A binder for this site on glycine cleavage system H protein has a mixed surface to deal with. The site is largely helical, with exposed hydrophobic side chains among acids and bases, so the problem is to cover the greasy parts without leaving nearby charges buried and unpaired.

The target sequence: MAKAITELIFRDDLFYSDKHTWAKIEGEFVKIGITDFAQDQLGEILFVELPAVGDTYKKNDTFGQAESAKSVSQLYMPLSGSIVEINNLIEDSAEYVNEEPYDKGWMIVVEYSDSDEIEGLLSKLEYRQQIIAVSA

The starting antibody Fv: VH: EVQLVQSGAEVKKPGSSVKVSCKASGGTFSNYMISWVRQAPGQGLEWMGVIEPLFGDTNYAQKFQGRVTITADESTSTAYMELSSLRSEDTAVYYCARFGNTFTVLAYWGQGTLVTVSS VL: NFMLTQPHSVSESPGKTVTISCTRSSGNIAIGKVQWYQQRPGSAPTTVIYENNKRRSGVPDRFSGSIDSSSNSASLTISGLKTEDEADYYCQSLDNFLSILVFGGGTKLTVL

Structure prediction before any mutation:
Amino acid sequence: MAKAITELIFRDDLFYSDKHTWAKIEGEFVKIGITDFAQDQLGEILFVELPAVGDTYKKNDTFGQAESAKSVSQLYMPLSGSIVEINNLIEDSAEYVNEEPYDKGWMIVVEYSDSDEIEGLLSKLEYRQQIIAVSA
Amino acid sequence: EVQLVQSGAEVKKPGSSVKVSCKASGGTFSNYMISWVRQAPGQGLEWMGVIEPLFGDTNYAQKFQGRVTITADESTSTAYMELSSLRSEDTAVYYCARFGNTFTVLAYWGQGTLVTVSS
Amino acid sequence: NFMLTQPHSVSESPGKTVTISCTRSSGNIAIGKVQWYQQRPGSAPTTVIYENNKRRSGVPDRFSGSIDSSSNSASLTISGLKTEDEADYYCQSLDNFLSILVFGGGTKLTVL
Repeated sequence: MAKAITELIFRDDLFYSDKHTWAKIEGEFVKIGITDFAQDQLGEILFVELPAVGDTYKKNDTFGQAESAKSVSQLYMPLSGSIVEINNLIEDSAEYVNEEPYDKGWMIVVEYSDSDEIEGLLSKLEYRQQIIAVSA
Repeated sequence: EVQLVQSGAEVKKPGSSVKVSCKASGGTFSNYMISWVRQAPGQGLEWMGVIEPLFGDTNYAQKFQGRVTITADESTSTAYMELSSLRSEDTAVYYCARFGNTFTVLAYWGQGTLVTVSS
Repeated sequence: NFMLTQPHSVSESPGKTVTISCTRSSGNIAIGKVQWYQQRPGSAPTTVIYENNKRRSGVPDRFSGSIDSSSNSASLTISGLKTEDEADYYCQSLDNFLSILVFGGGTKLTVL
């Protein structure tokens, strides 16, 4: 059941990608998960596959996947970097991705490799306009 | 066919406030962000801020933070810009402008409203 | 915050080509999207180029936009200059991080 756009949660302290990931910048590190919009579109998530610590990726590489009853969605890197932490909690309890996408539902922590890519992330306003335009 | 029609010219005294209106037609008002941009006589364009009408959220240029308030009224399809504590250097033409489908281009502009601040 | 710097004025003869530059002071011009606006005296600005190199509907193809990452700049090029092209031109980019729009100082184009 899709929520109305005005019922979705967006956070001011986050940046976003056009692949529906959020990024919280914490010094040299960025915490990453999927947005409230993405989890709502997927429905109940049954399984999340995460990378290994130490893996390296470029922006837009697939780093994992989320499986719901009806579909499997690839998870894309919002920026280039190395995996320094993964959320083991959601490998056992995938429902946190639905229930708390910005909190307990975080997925990876990345040591980013290209600071210009941070400037290319979307603000809350940019991301919401993208969703509004697609939903119209 | 998108049109933005602004309220008329105003003459204000220093220390007072001005509120300029911007009535939009052609399109769904709440789906598009609206910015305010001013231009002092003989000067360039200066961005003041933006409102996202669907959520009521705003973002202001640092120079105007604390003095500017941008609002929107969906029932009348009208955006407003209020600038307080006016000074002579606030004398300018004030434009409202509507974004296109993305937060990049100001695709449609109002005709401008001259605000003159004089003692 | 970054600044966008444009030459104060440029001039060129009808039929010739002019390029108006827009240099970004910090960060990377290629990350932001650059818009170009034309403003004739007494009128509101109108868009001629958006998202670096896209022309607005109705703008002649003699107007073009480009990005040069090595000089950290954007350019508006107007070929086959006509007297009606005489106007002020502003570049504008988005600071994604702060969610603010940044305008260049403007360039007065004179067609002699």

All structures and binding outcomes here are computed predictions, not measurements. Numbering is sequential along each chain. I label antibody residues heavy-chain or light-chain, and unlabelled residues are the target's.

At the start, the heavy-chain loops cover Ile5, Thr6, Phe10 and the helix from Lys124 to Ile132, while the light-chain loops meet Phe15 and the stretch from Asp116 to Glu126. Each design is built on, and compared with, the best so far, which I call the incumbent.

The first design has lysine in place of light-chain Gly27, and if I had to sum up the prediction in a word, it'd be neutral. The glycine in CDR-L1 only grazes Glu119, whereas lysine rests against it. The charges are complementary, but no salt bridge appears, which may be why the added contact earns nothing. The glycine stays.

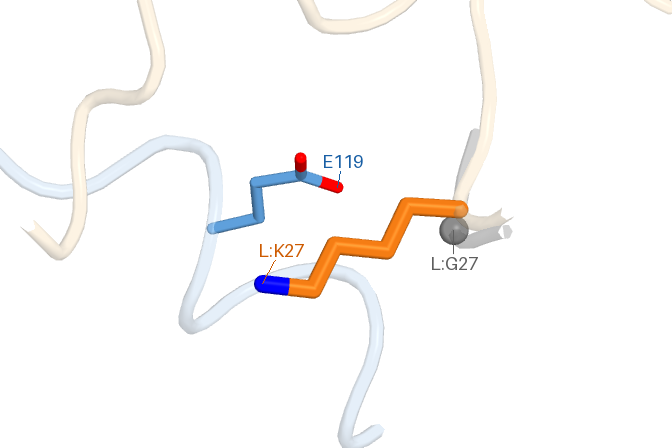
Lysine in place of light-chain Gly27 beside Glu119, with the old side chain gray, the new one orange and the target's residues blue. Each close-up shows one of several predicted models, with close polar atoms joined by dashes; the text follows the consensus of the predictions, so the two can differ.

The design with aspartate in place of light-chain Ser99 is a keeper, predicted to bind the target better. Both residues hydrogen-bond to Ser123 from CDR-L3, and aspartate also packs against Leu125. A charged acceptor for the hydroxyl, plus a closer fit, could explain the gain. This becomes the incumbent.

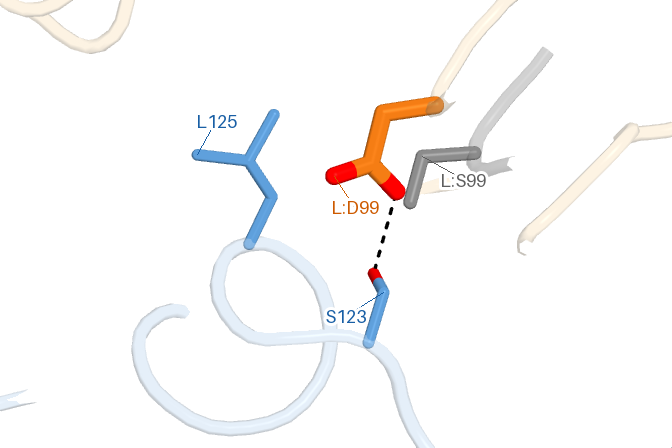
Aspartate in place of light-chain Ser99, with Ser123 and Leu125.

With valine in place of heavy-chain Leu54 and leucine in place of heavy-chain Phe55, predicted affinity falls steeply. In the incumbent's CDR-H2, the leucine touches Thr6 and Ile132, and the ring lies across Ile5, Thr6, Phe10 and Arg128. The edited antibody cannot be placed reliably, so there are no new contacts to read. I suspect the smaller pair covers too little of this patch.

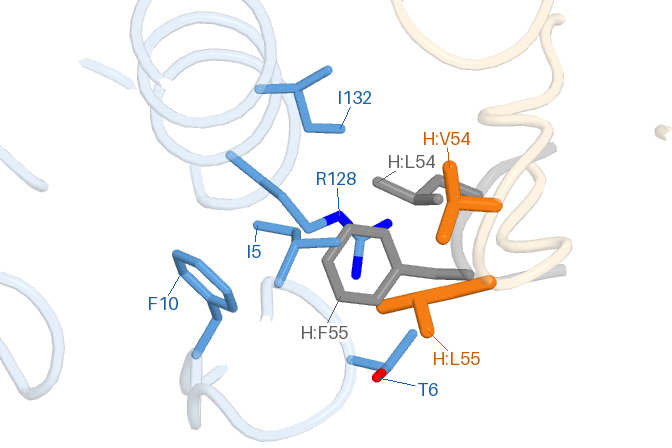
Valine and leucine in place of heavy-chain Leu54 and Phe55, with Ile5, Thr6, Phe10, Arg128 and Ile132.

It would seem that threonine in place of heavy-chain Asn31, with alanine in place of light-chain Phe97, leaves modelled affinity lower. Threonine keeps the contact with Ile132 but loses a backbone hydrogen bond to Gln129, and alanine hardly reaches Phe15, where the ring sat. Either loss could be responsible. Heavy-chain Glu52 gains a bond to Gln129 and light-chain Asn28 settles against Asp116, apparently without making up the difference.

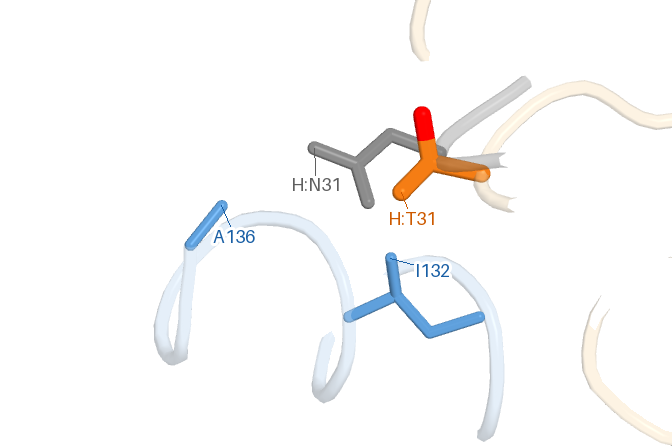
Threonine in place of heavy-chain Asn31, with Ile132 and Ala136.

For tyrosine in place of heavy-chain Phe103, the one-word prediction is worse. Both rings sit against Leu125 and Glu126 from CDR-H3, so the contacts don't explain the drop. The incumbent stands.

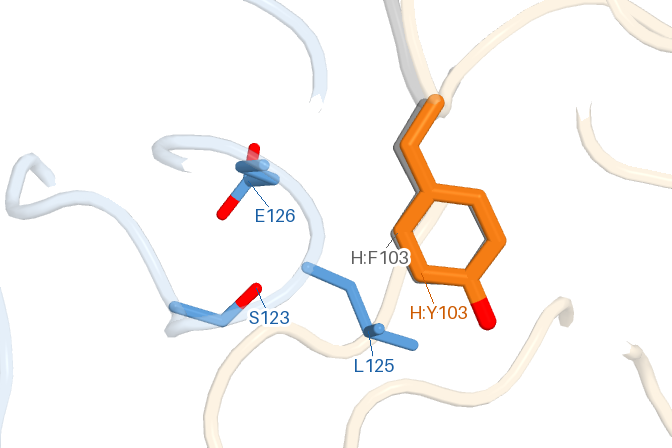
Tyrosine in place of heavy-chain Phe103, with Ser123, Leu125 and Glu126.

The design with arginine in place of heavy-chain Phe55 and glutamine in place of heavy-chain Asn101 is one to drop, with far worse binding expected. No trustworthy arrangement of the complex emerges. The asparagine only skims Gln129 and Ala133, so my suspicion falls on the arginine, which would bring a positive charge to a largely hydrophobic patch beside Arg128. Neither edit is tested alone, though.

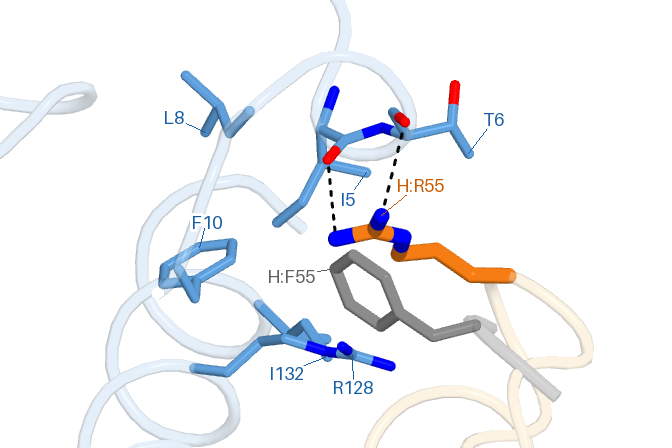
Arginine in place of heavy-chain Phe55, with Ile5, Thr6, Leu8, Phe10, Arg128 and Ile132.

With histidine in place of light-chain Asn28, computed affinity falls. In the incumbent, the asparagine makes a backbone hydrogen bond to Glu119. Histidine instead leans on Asp116 and hydrogen-bonds to it, which looks like a poor exchange, perhaps because the bulkier ring changes how the loop sits.

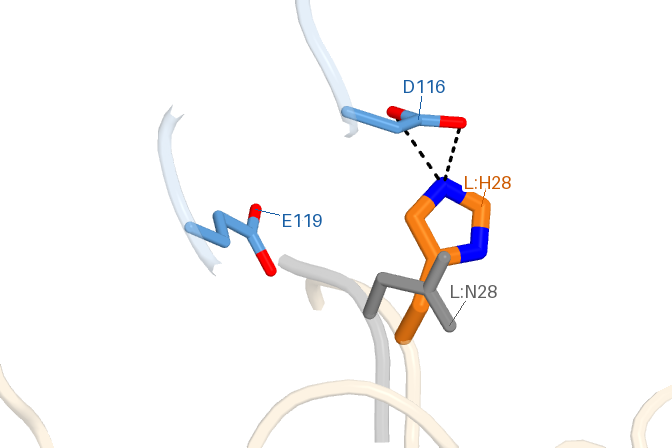
Histidine in place of light-chain Asn28, with Asp116 and Glu119.

Tyrosine in place of heavy-chain Glu52, with glutamate in place of light-chain Ile31, appears to leave predicted affinity much lower. Tyrosine trades a salt bridge to Arg128 and contact with Leu125 for packing against Arg128 and Ile132 and a hydrogen bond to Gln129. Heavy-chain Leu54 loses Ile132, while light-chain Asn96 picks up Phe15. The isoleucine lay against Asp116 and Glu119, and the new glutamate meets Glu119 and Gly120. Repulsion between acids and crowding in CDR-H2 are both plausible causes.

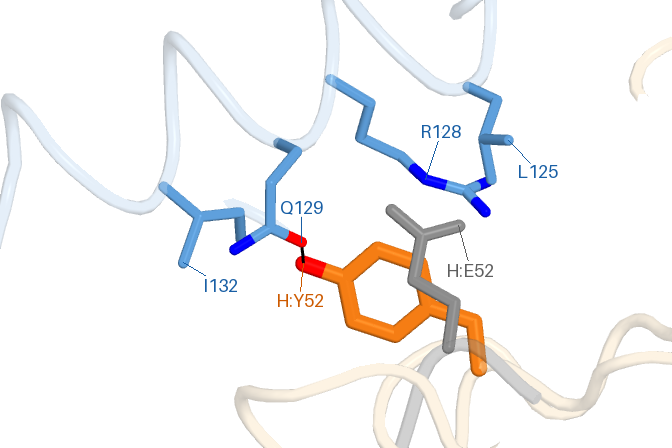
Tyrosine in place of heavy-chain Glu52, with Leu125, Arg128, Gln129 and Ile132.

If I had to sum up phenylalanine in place of light-chain Asn96, I'd call its predicted binding far worse. Asparagine hydrogen-bonds to the backbone of Glu119 and Leu121. The ring spreads over Phe15, Ile118, Glu119, Leu121, Leu122 and Ser123 but cannot supply those bonds, and heavy-chain Asn31 also loses its bond to Gln129. Covering polar backbone without giving it a partner probably costs more than the packing returns.

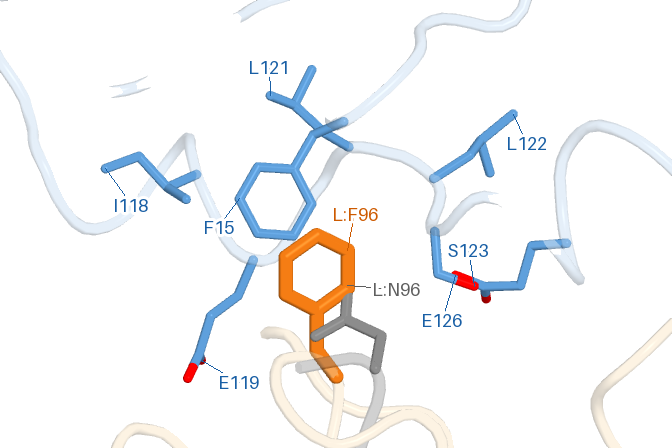
Phenylalanine in place of light-chain Asn96, with Phe15, Ile118, Glu119, Leu121, Leu122 and Ser123.

The design with glutamine in place of heavy-chain Glu52, tyrosine in place of heavy-chain Phe103 and isoleucine in place of light-chain Phe97 is worth keeping, since it is modelled to bind better. Glutamine gives up Leu125 and the Arg128 salt bridge to lie against Ile132. Tyrosine still meets Leu125 and Glu126, and isoleucine still covers Phe15. Elsewhere, heavy-chain Phe55 gains Ile132 and light-chain Ile31 gains Gly120.

Closer packing around Ile132 may outweigh the lost charge pair. The tyrosine was unfavorable alone, so either its companions compensate or it behaves differently beside them. All three edits enter the incumbent.

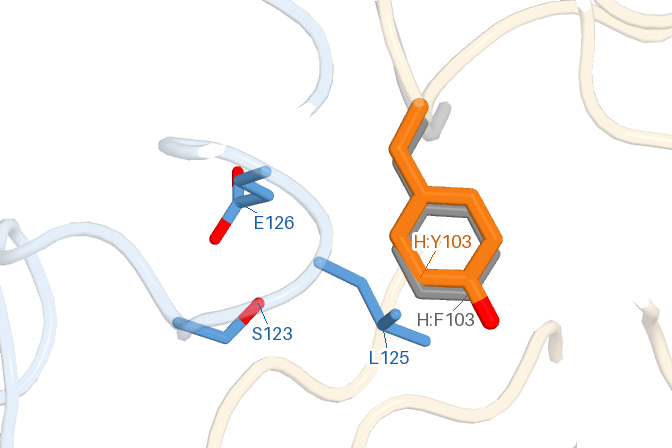
Tyrosine in place of heavy-chain Phe103 in the three-edit design, with Ser123, Leu125 and Glu126.

With serine in place of heavy-chain Thr102 and arginine in place of light-chain Gly32, predicted affinity rises. Serine, like threonine, only brushes Gln129. Where glycine had no lasting contact, arginine lies along Glu119, hydrogen-bonds to the backbone of Glu119 and Leu121, and forms a salt bridge with Glu126. Light-chain Asn96 adds a bond to the Ile118 backbone and contact with Glu119, while light-chain Ile31 swaps Gly120 for Asp116.

A long, positive hydrogen-bond donor suits this cluster of carbonyls and acids, although the pairing leaves each edit's share unproven. Both are carried forward.

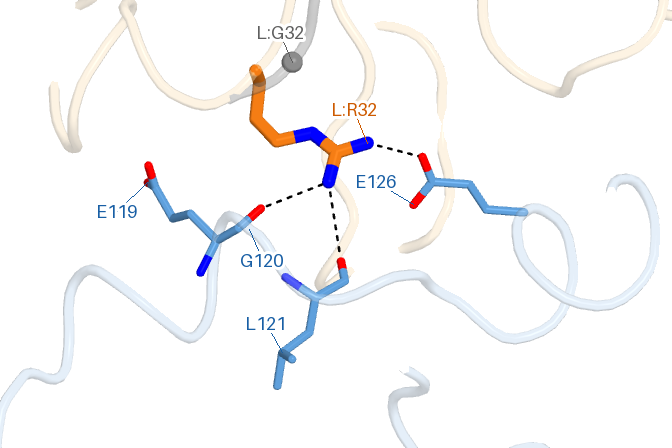
Arginine in place of light-chain Gly32, with Glu119, Gly120, Leu121 and Glu126.

It would seem that phenylalanine in place of heavy-chain Met33, with alanine in place of light-chain Ile97, lowers expected affinity. The ring keeps methionine's contacts with Leu125 and Gln129, but alanine all but lets go of Phe15. Heavy-chain Gln52 loses the bond it now makes to Gln129, heavy-chain Asn101 comes off Ala133, and light-chain Asp99 stops packing against Ser123. Alanine here has twice accompanied a decline, though never alone, and the rigid ring may also disturb its neighbors.

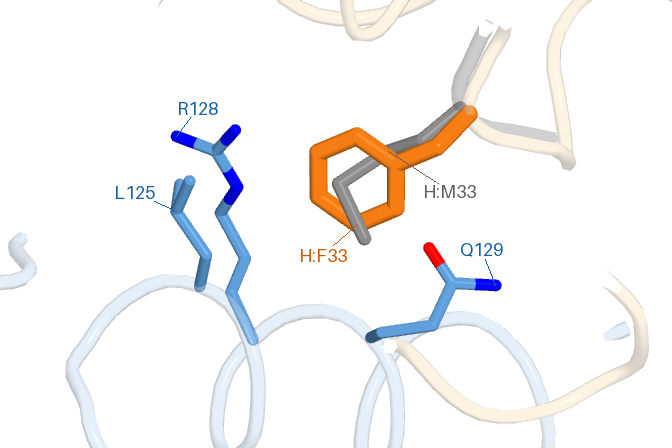
Phenylalanine in place of heavy-chain Met33, with Leu125, Arg128 and Gln129.

My word for the predicted effect of asparagine in place of light-chain Ile31 is neutral. Isoleucine rests on Asp116 and Glu119, while asparagine keeps Glu119 and hydrogen-bonds to the Asp116 backbone. Some packing for a polar bond seems an even trade, and the incumbent keeps its isoleucine.

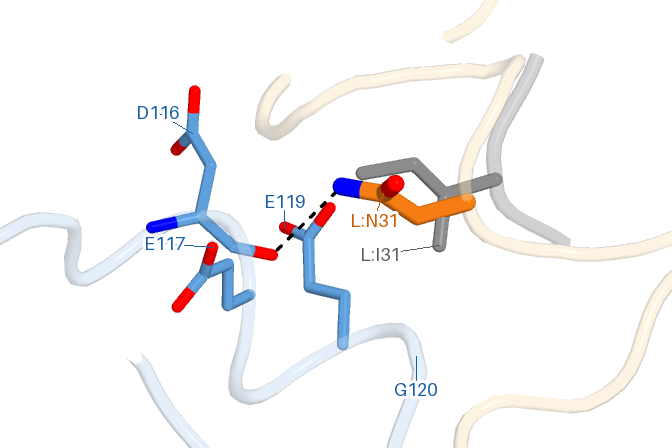
Asparagine in place of light-chain Ile31, with Asp116, Glu117, Glu119 and Gly120.

The design with arginine in place of heavy-chain Met33, methionine in place of heavy-chain Ser102 and lysine in place of light-chain Asn96 is a discard, computed to bind far worse. Arginine holds Gln129 but loses Leu125, and the new methionine finds no stable partner where serine brushed Gln129. Lysine preserves the bonds to the Glu119 and Leu121 backbone, but not the bond to Ile118 or the packing against Glu119.

Heavy-chain Tyr103 gains Gln129, yet heavy-chain Phe55 loses Phe10, heavy-chain Asp57 its salt bridge with Lys124, and heavy-chain Asn101 its contact with Ala133. An added positive charge near Arg128 might unsettle the heavy chain, but the edits cannot be separated.

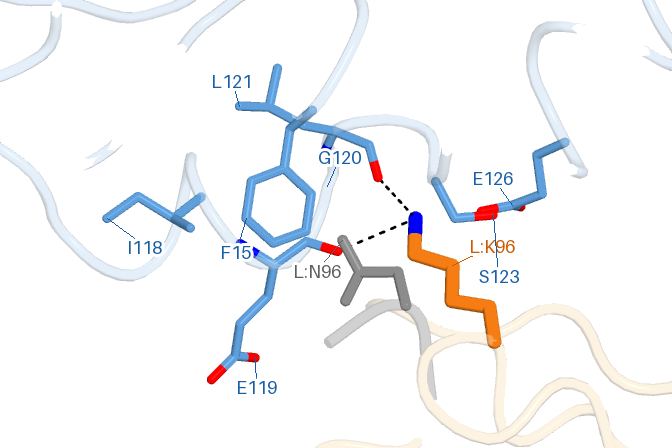
Lysine in place of light-chain Asn96, with Phe15, Ile118, Glu119, Gly120, Leu121, Ser123 and Glu126.

With phenylalanine in place of heavy-chain Tyr103 and serine in place of light-chain Asp99, modelled affinity holds about steady. Both edits restore starting residues. The ring keeps Leu125 and Glu126, while serine loses the hydrogen bond to Ser123 and scarcely touches that residue or Leu125. Given the earlier single edits, a gain from phenylalanine may be cancelling a loss from serine. The incumbent is unchanged.

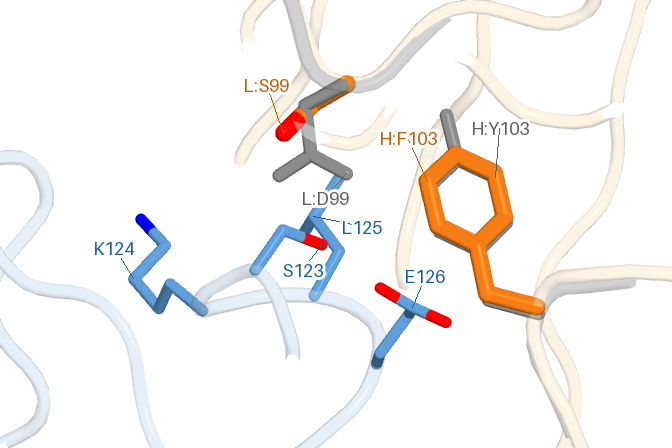
Phenylalanine in place of heavy-chain Tyr103 and serine in place of light-chain Asp99, with Ser123 through Glu126.

Tryptophan in place of heavy-chain Phe55, valine in place of heavy-chain Asn59 and histidine in place of light-chain Asp99 together appear to leave predicted affinity lower. Tryptophan retains Ile5, Thr6, Arg128 and Ile132 but misses Phe10. Valine, like asparagine, only skirts Leu125, and histidine forfeits both the Ser123 bond and the Leu125 contact. Heavy-chain Gln52 also loses Gln129 and Ile132, and light-chain Asn28 its bond to Glu119, suggesting that the larger side chains shift the overall fit.

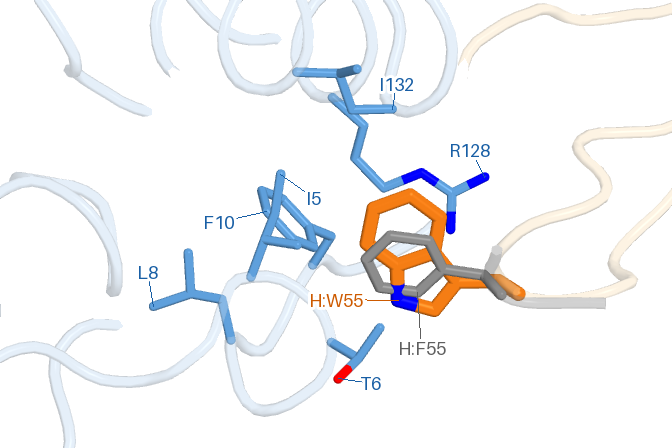
Tryptophan in place of heavy-chain Phe55, with Ile5, Thr6, Leu8, Phe10, Arg128 and Ile132.

The best design overall therefore carries heavy-chain Gln52, Ser102 and Tyr103 with light-chain Arg32, Ile97 and Asp99. Its interface is modelled with confidence, and it is predicted to bind far better than the start.

Its sequence: VH: EVQLVQSGAEVKKPGSSVKVSCKASGGTFSNYMISWVRQAPGQGLEWMGVIQPLFGDTNYAQKFQGRVTITADESTSTAYMELSSLRSEDTAVYYCARFGNSYTVLAYWGQGTLVTVSS VL: NFMLTQPHSVSESPGKTVTISCTRSSGNIAIRKVQWYQQRPGSAPTTVIYENNKRRSGVPDRFSGSIDSSSNSASLTISGLKTEDEADYYCQSLDNILDILVFGGGTKLTVL

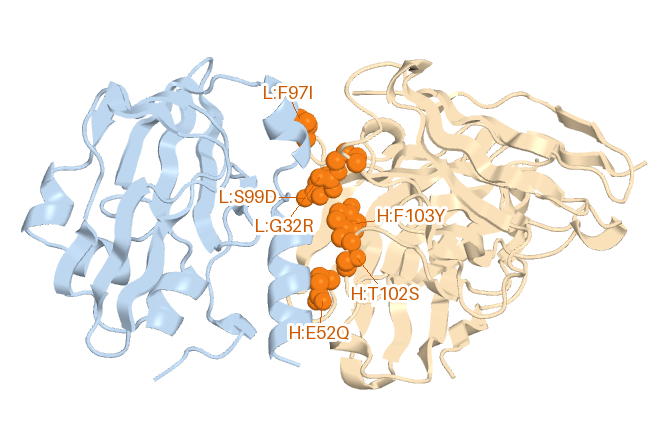
The whole final complex, with the target pale blue, the binder pale orange and side chains that differ from the start as orange spheres.

On the heavy-chain side, the predictions favor hydrophobic cover for Ile5, Thr6, Phe10 and Ile132, supplied by heavy-chain Leu54 and Phe55. Designs that make that phenylalanine smaller, larger or charged all fare worse, though each includes other edits. Heavy-chain Met33 and an aromatic ring at heavy-chain position 103 cover Leu125, with no evidence that tyrosine beats phenylalanine. Heavy-chain Gln52 offers Gln129 a neutral partner, and heavy-chain Asp57 pairs with Lys124 and Arg128.

On the light-chain side, they favor hydrogen-bond donors for the backbone from Ile118 to Leu121, namely light-chain Asn96 and Arg32, the latter also pairing with Glu126. Light-chain position 99 does best with a compact acceptor for Ser123, and light-chain position 97 with a hydrophobic side chain long enough to reach Phe15. Light-chain position 31 accepts isoleucine or asparagine. The predictions argue against phenylalanine at light-chain position 96 and histidine at light-chain position 28 and, more tentatively, against adding an acid beside Glu119 or a base beside Arg128.